Client: My target is a MarR family EPS-associated transcriptional regulator from Betaproteobacteria, possibly a single domain of it, and my binder is a nanobody.

Target: MAYCVQSLNAGAALDSISAEETHLRVLRLIEVNPEMSQRELAEALGVSLGKTNYCLKALLDRGLIKVQNFRNSKNKAAYAYYLTPEGMRRKAGLTAGFLKRKIAEYQLLKREIELLKAEAGRMTDTET

Starting nanobody: EVQLVESGGGLVQAGGSLRLSCVASGISIDNFAFAWYRQPPGNERDWVATIVFNDIKYADSVKGRFTVSRDNAKNTLYLQMNSLEPEDTATYYCWDKEYQIWGQGTLVTVSS

Predicted complex (target, then binder):
Amino acid sequence: MAYCVQSLNAGAALDSISAEETHLRVLRLIEVNPEMSQRELAEALGVSLGKTNYCLKALLDRGLIKVQNFRNSKNKAAYAYYLTPEGMRRKAGLTAGFLKRKIAEYQLLKREIELLKAEAGRMTDTET
Amino acid sequence: EVQLVESGGGLVQAGGSLRLSCVASGISIDNFAFAWYRQPPGNERDWVATIVFNDIKYADSVKGRFTVSRDNAKNTLYLQMNSLEPEDTATYYCWDKEYQIWGQGTLVTVSS
């Protein structure tokens, strides 16, 4: 189960779509919650700590995110993530792609609902 | 289970160098958040350095003298300590932030 790393490869359509959605979830999550630990991220994503770590490494290696250590009075060994300009562009591209797919799904579902409403209306008239 | 085992401590003269090792098992040293702490005799543990992925931050008191590195093949975290001073005398601990596991510590004594 490869939530992040294989998604950066455009060669596998179904795996690419599922992995790209996971990628978007990771980028969104760290953008909103930059100070989450890797364990907290794993919990939020519903995946193992090891897979979360592997995903974060892939994003770091591709220059999509950076990590910054810092120190505060409460947690001397603190760190945070932030998206790079490349990461923001990638997030925007993934968002656009998923929006396009969701719009297509909506149009198909909308058409199906219209057909069912018409059929239900005929059945209601028949029963009356 | 996650385990951390430190080694490499000992007696060293002021101005000398020493390299500490922290061998991890049950967790990969690669990419997870690890830290070095030290506990001077009779004092509380003090933070020394943190590594997360390739980002490393040092306490001001050791910056420029201490270097953190790791060897993924040996699943080992290192602390290279140069220009040692008597105030660096402490038990040094390796710590894993994700599971909050401590090693047993390794004693470093710096003589004047």

Where do they meet?

Consultant: The target's site spans helices bearing Gln38, Arg39 and Leu49 to Leu60, strands bearing Val67, Asn69, Tyr79 and Tyr81, and neighbouring loops. Numbering is sequential along each chain, with no antibody scheme. All structures and binding effects here are computed rather than measured. Each mutant is built from and compared with the reference, the best design so far.

Client: What happens with alanine 59 to glutamine and tyrosine 99 to threonine?

Consultant: Predicted affinity falls. Ala59 in CDR2 only grazes target Arg71, while Tyr99 in CDR3 rests against target Arg39 and Leu49. The mutant cannot be placed reliably, but threonine may be too short to cover that patch.

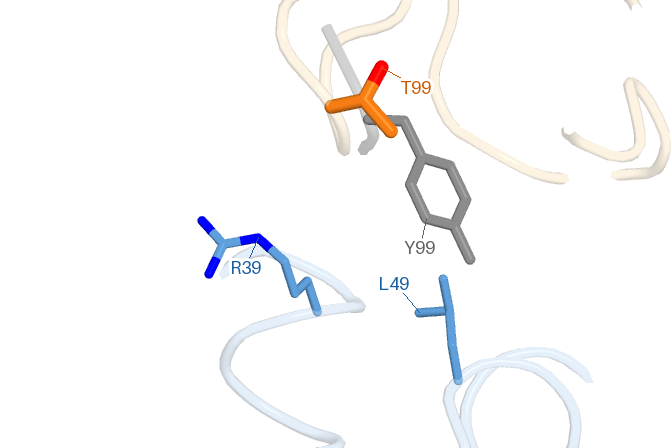
Tyrosine 99 to threonine beside target Arg39 and Leu49, with the old side chain gray, the new orange and the target blue. Each close-up shows one of several predicted models, with close polar atoms joined by dashes; the description keeps to bonds found in a majority of the models.

Client: And threonine 50 to tryptophan with glutamate 98 to phenylalanine?

Consultant: This is a far poorer predicted binder. Thr50 in CDR2 contacts target Asn69. Glu98 in CDR3 hydrogen-bonds to target Tyr79 and the backbone of Gln38 and Arg39. No dependable pose emerges, but phenylalanine cannot make those side-chain bonds, and tryptophan may crowd the strand.

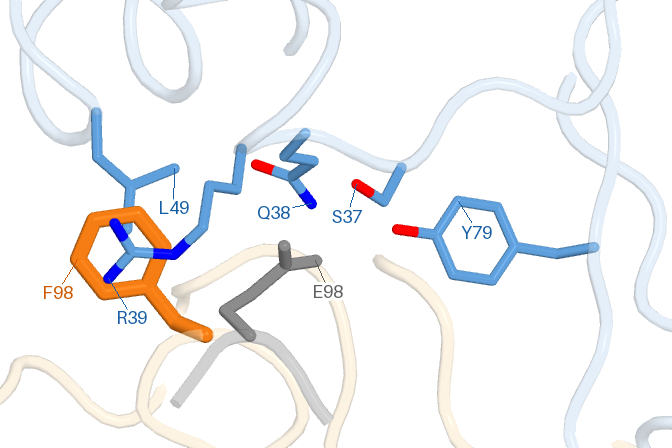
Glutamate 98 to phenylalanine, overlaid on the reference pose near target Gln38, Arg39 and Tyr79.

Client: How about asparagine 31 to histidine and aspartate 55 to proline?

Consultant: The predicted effect is negative. Asn31 in CDR1 bonds through its backbone to target Gln38, and Asp55 in CDR2 hydrogen-bonds with target Asn69. The new contacts are uncertain, though proline, which is rigid and lacks an amide hydrogen, could distort CDR2.

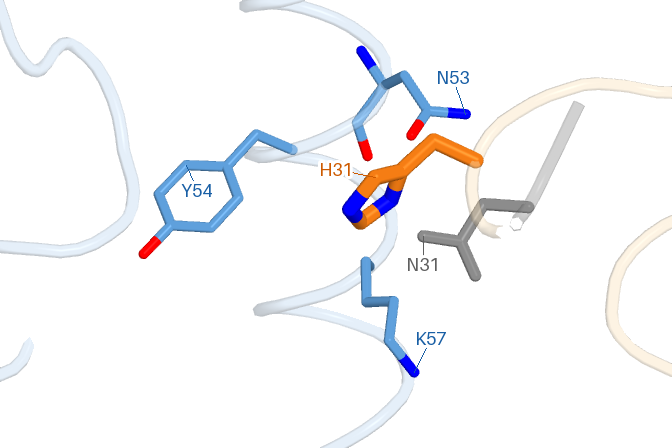
Asparagine 31 to histidine, overlaid on the reference pose near target Asn53, Tyr54 and Lys57.

Client: What about aspartate 55 to glutamate and lysine 57 to serine?

Consultant: Predicted affinity rises, and both CDR2 edits enter the reference. Glu55 stays against target Val67 but gives up the bonds to Asn69, while Ser57 gains a hydrogen bond to that asparagine, which lysine only leaned against. Contacts with target Phe70 and Lys57 lapse. A small hydroxyl side chain may suit this polar spot, though neither edit is tested alone.

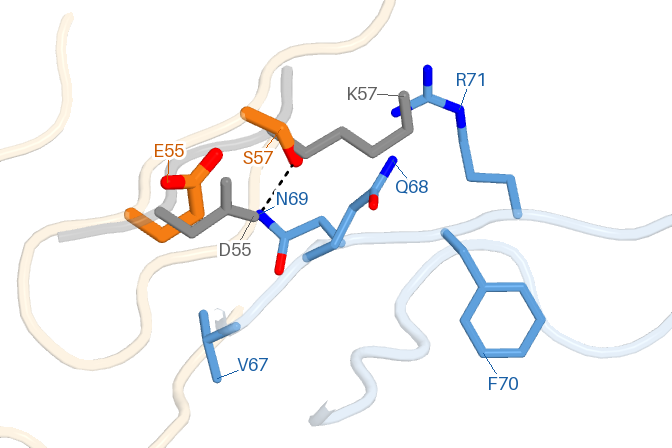
Aspartate 55 to glutamate and lysine 57 to serine beside target Val67, Asn69 and Phe70.

Client: And glutamate 98 to glycine with tyrosine 99 to serine?

Consultant: These are expected to reduce affinity greatly. In the reference, Glu98 bonds to the target backbone at Gln38 and Arg39, and Tyr99 lies against Arg39. The mutant's position is unresolved, but shrinking both probably strips away much of CDR3's contact.

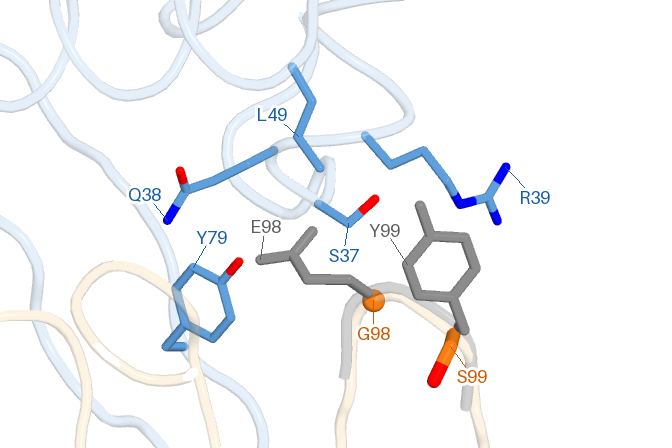
Glutamate 98 to glycine and tyrosine 99 to serine, overlaid on the reference pose near target Gln38 and Arg39.

Client: What do asparagine 31 to leucine and glutamate 55 to serine do?

Consultant: They give a poorer predicted binder, with no trustworthy pose. Serine may not reach target Val67 as Glu55 does. Asn31 bonds to target Gln38 through its backbone, which leucine retains, so that contact offers no clear explanation.

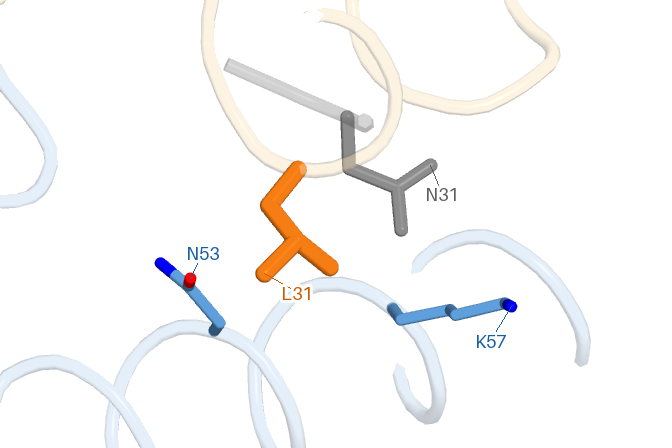
Asparagine 31 to leucine near target Asn53 and Lys57.

Client: How about phenylalanine 53 to lysine and glutamate 98 to proline?

Consultant: Predicted affinity falls steeply. Phe53 in CDR2 sits in a largely hydrophobic target patch including Leu56, Leu60, Val67 and Tyr81. The new arrangement is unclear, but lysine would bring a charge into that patch, and proline removes both the carboxylate and the backbone amide hydrogen of Glu98.

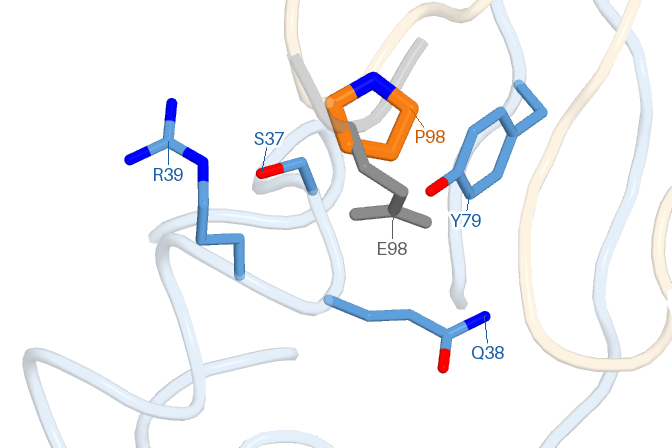
Glutamate 98 to proline, overlaid on the reference pose near target Gln38 and Arg39.

Client: And glutamate 98 to tyrosine with tyrosine 99 to phenylalanine?

Consultant: The predicted effect is strongly negative, and the pose is uncertain. Phenylalanine keeps the ring that meets target Arg39, so I suspect position 98, where a bulky phenol replaces the carboxylate bonded to the target backbone.

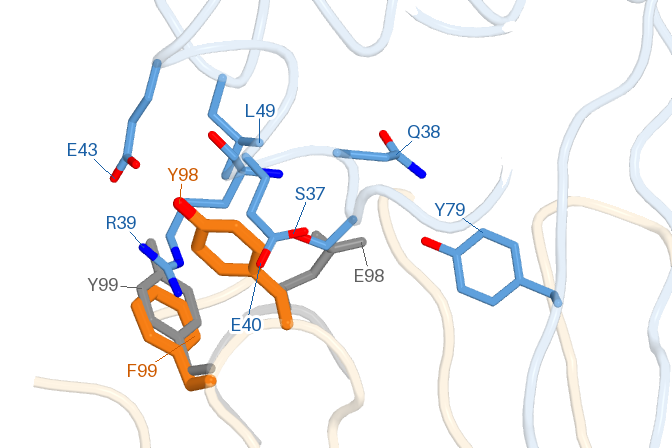
Glutamate 98 to tyrosine and tyrosine 99 to phenylalanine, overlaid on the reference pose near target Gln38, Arg39 and Leu49.

Client: What about glutamate 98 to methionine and tyrosine 99 to tryptophan?

Consultant: That makes a much poorer predicted binder, without a settled pose. Methionine has roughly glutamate's reach but cannot reproduce its bonds to target Gln38 and Arg39, suggesting that length is not enough. The larger tryptophan may also fit badly.

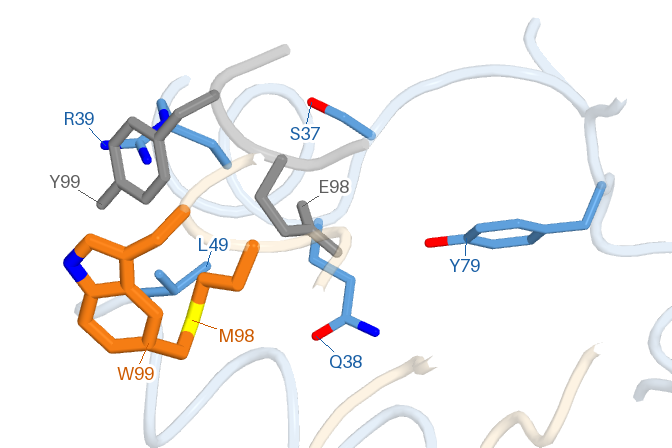
Glutamate 98 to methionine and tyrosine 99 to tryptophan beside target Gln38, Arg39 and Leu49.

Client: And alanine 33 to methionine with glutamate 98 to serine?

Consultant: The pair is expected to reduce affinity, and the nanobody shifts. In CDR1, Ala33 touches target Tyr79, whereas Met33 reaches Gln38, Asn53 and Tyr81. Ser98 meets target Leu49 and bonds backbone to backbone with Arg39, but the carboxylate's bonds are gone. Framework Tyr37 gains bonds to the target backbone, apparently too little to offset this and the contacts lost by binder Asn31 and Phe32.

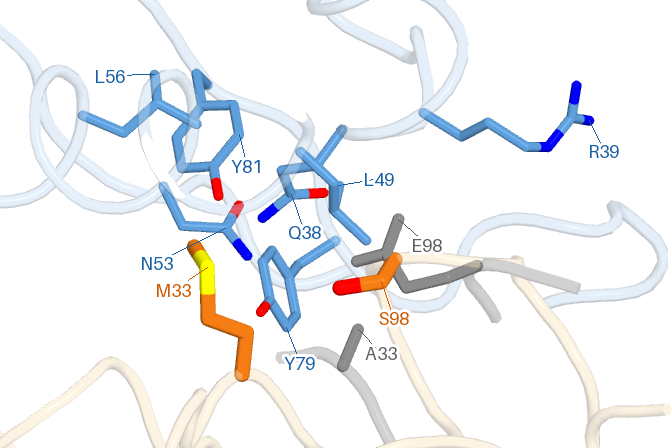
Glutamate 98 to serine and alanine 33 to methionine among target Gln38, Arg39, Asn53 and Tyr81.

Client: What of phenylalanine 32 to histidine, valine 52 to threonine and glutamate 98 to isoleucine?

Consultant: Predicted affinity falls sharply. Phe32 in CDR1 covers target Gln38, Leu49 and Asn53, and Val52 in CDR2 touches target Tyr79. With no reliable pose, I can only infer a mismatch: those nonpolar contacts turn polar, while the hydrogen-bonding Glu98 turns nonpolar.

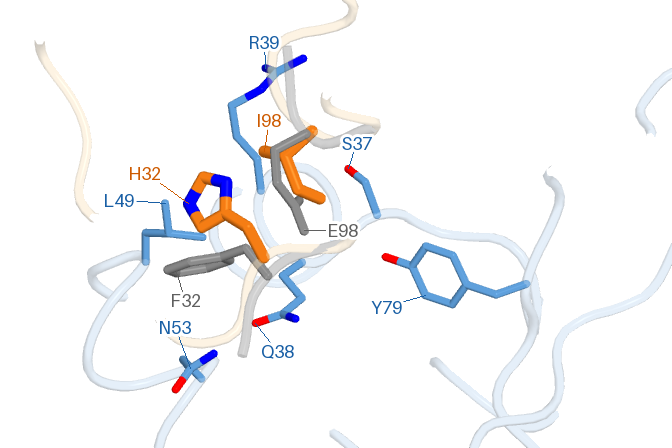
Glutamate 98 to isoleucine and phenylalanine 32 to histidine, overlaid on the reference pose near target Gln38, Leu49 and Asn53.

Client: How about alanine 33 to asparagine and lysine 97 to arginine?

Consultant: This is a better predicted binder and becomes the reference. Both old side chains simply rest against target Tyr79. Asn33 now hydrogen-bonds to the target backbone at Ala77 and Tyr79, and Arg97 in CDR3 does so at Glu35 and Tyr79 while touching Ser37 and Ala78. Binder Thr50 and Glu55 also gain contact with Tyr79. Amide and guanidinium groups seem well matched to this exposed backbone, although their contributions cannot be separated.

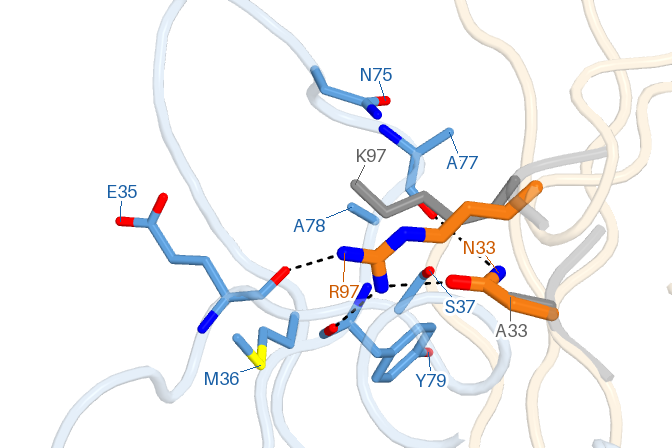
Lysine 97 to arginine and alanine 33 to asparagine beside target Glu35, Ala77 and Tyr79.

Client: And aspartate 30 to serine, valine 52 to leucine and tyrosine 99 to phenylalanine?

Consultant: Together they are expected to enhance affinity, and all three join the reference. Leu52 extends valine's contact with target Tyr79 to Val67 and Tyr81, plausibly filling that hydrophobic surface better. Phe99 keeps tyrosine's contacts with target Arg39 and Leu49, so the hydroxyl looks dispensable. Position 30 in CDR1 has no lasting contact before or after, though neighbouring Asn31 gains a backbone bond to target Asn53.

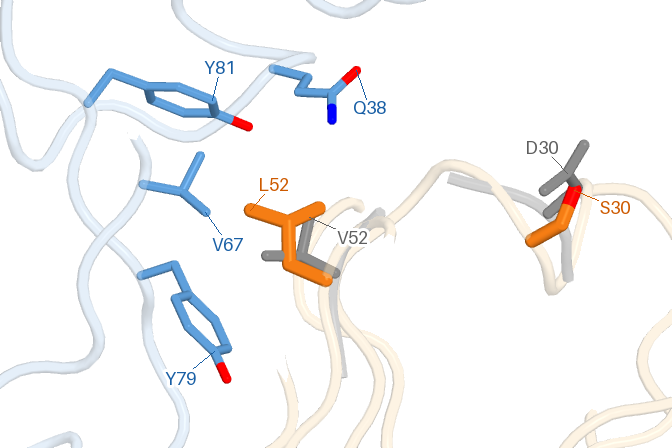
Valine 52 to leucine and aspartate 30 to serine, with target Val67, Tyr79 and Tyr81.

Client: What about isoleucine 51 to leucine, leucine 52 to glycine and glutamate 98 to glutamine?

Consultant: The predicted effect is large and negative. Ile51 only brushes target Tyr79, but glycine removes Leu52's whole side chain from the strands. Glutamine keeps Glu98's shape without its charge, which may matter beside the target's backbone amides. The pose is undetermined, so the cause stays open.

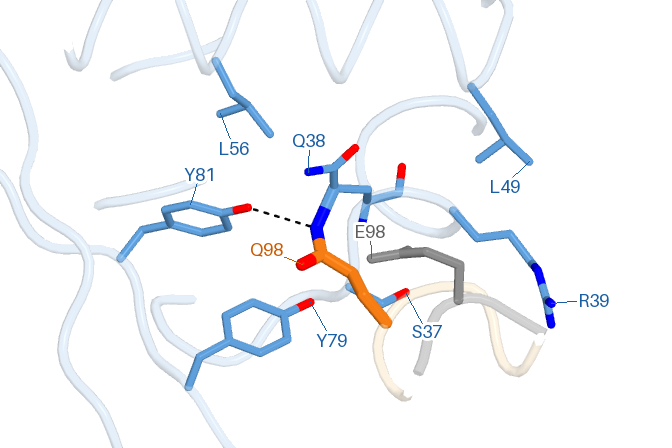
Glutamate 98 to glutamine near target Ser37, Gln38 and Arg39.

Client: And asparagine 31 to leucine with phenylalanine 53 to leucine?

Consultant: Predicted affinity falls a long way. Asn31's backbone bonds to target Gln38 and Asn53, and Phe53 nestles against target Leu56, Lys57, Leu60 and Val67. The mutant has no convincing placement, but leucine may underfill the ring's space, and the other edit may unsettle CDR1.

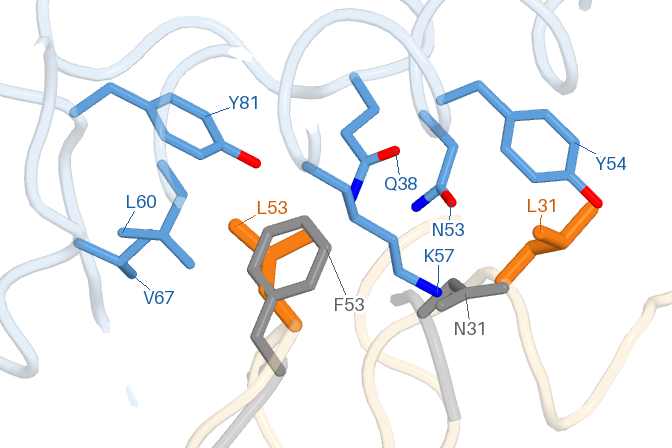
Phenylalanine 53 to leucine and asparagine 31 to leucine near target Asn53, Lys57, Leu60 and Val67.

Client: How about phenylalanine 32 to tyrosine and leucine 52 to valine?

Consultant: This mutant is a far poorer predicted binder. Tyr32 keeps phenylalanine's partners, while Val52 loses target Val67 and Tyr81. Binder Asn33 loses its bond to target Tyr79, and Thr50 its contact with target Asn69, although binder Phe53 gains contacts. Valine is present in earlier references, so the added hydroxyl may share the cost, but the contacts do not show how.

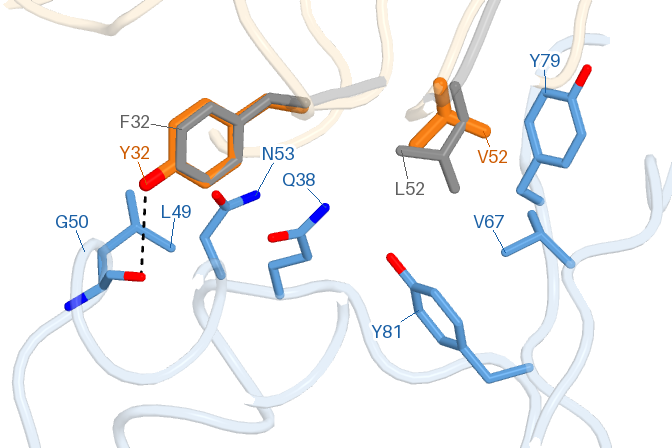
Phenylalanine 32 to tyrosine and leucine 52 to valine among target Leu49, Asn53, Val67 and Tyr79.

Client: Which design comes out best overall?

Consultant: The one carrying Ser30, Asn33, Leu52, Glu55, Ser57, Arg97 and Phe99. It is a far better predicted binder than the start, with moderate confidence in its modelled interface.

Final nanobody: EVQLVESGGGLVQAGGSLRLSCVASGISISNFNFAWYRQPPGNERDWVATILFNEISYADSVKGRFTVSRDNAKNTLYLQMNSLEPEDTATYYCWDREFQIWGQGTLVTVSS

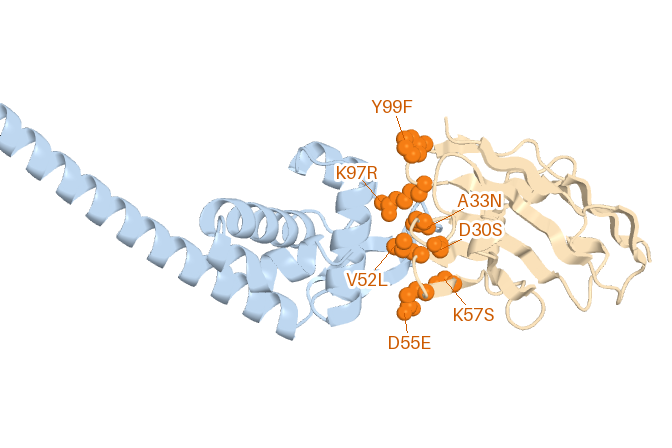
The final complex, with the target pale blue, the binder pale orange and side chains that differ from the start as orange spheres.

Client: So what does this target want from a binder?

Consultant: The predictions favor polar side chains that bond to its backbone: binder Glu98 at target Gln38 and Arg39, Asn33 at Ala77 and Tyr79, and Arg97 at Glu35 and Tyr79. They also favor hydrophobic cover, with binder Leu52 and Phe53 around target Val67, and binder Phe32 and Phe99 around target Leu49. The binder's Glu55 and small Ser57 suit the target's strands.

They argue against replacing binder Glu98 or Asn31, shrinking Leu52, losing the rings at 53 or 99, or making 32 more polar. Every mutant combines edits, so these preferences for individual positions remain inferences.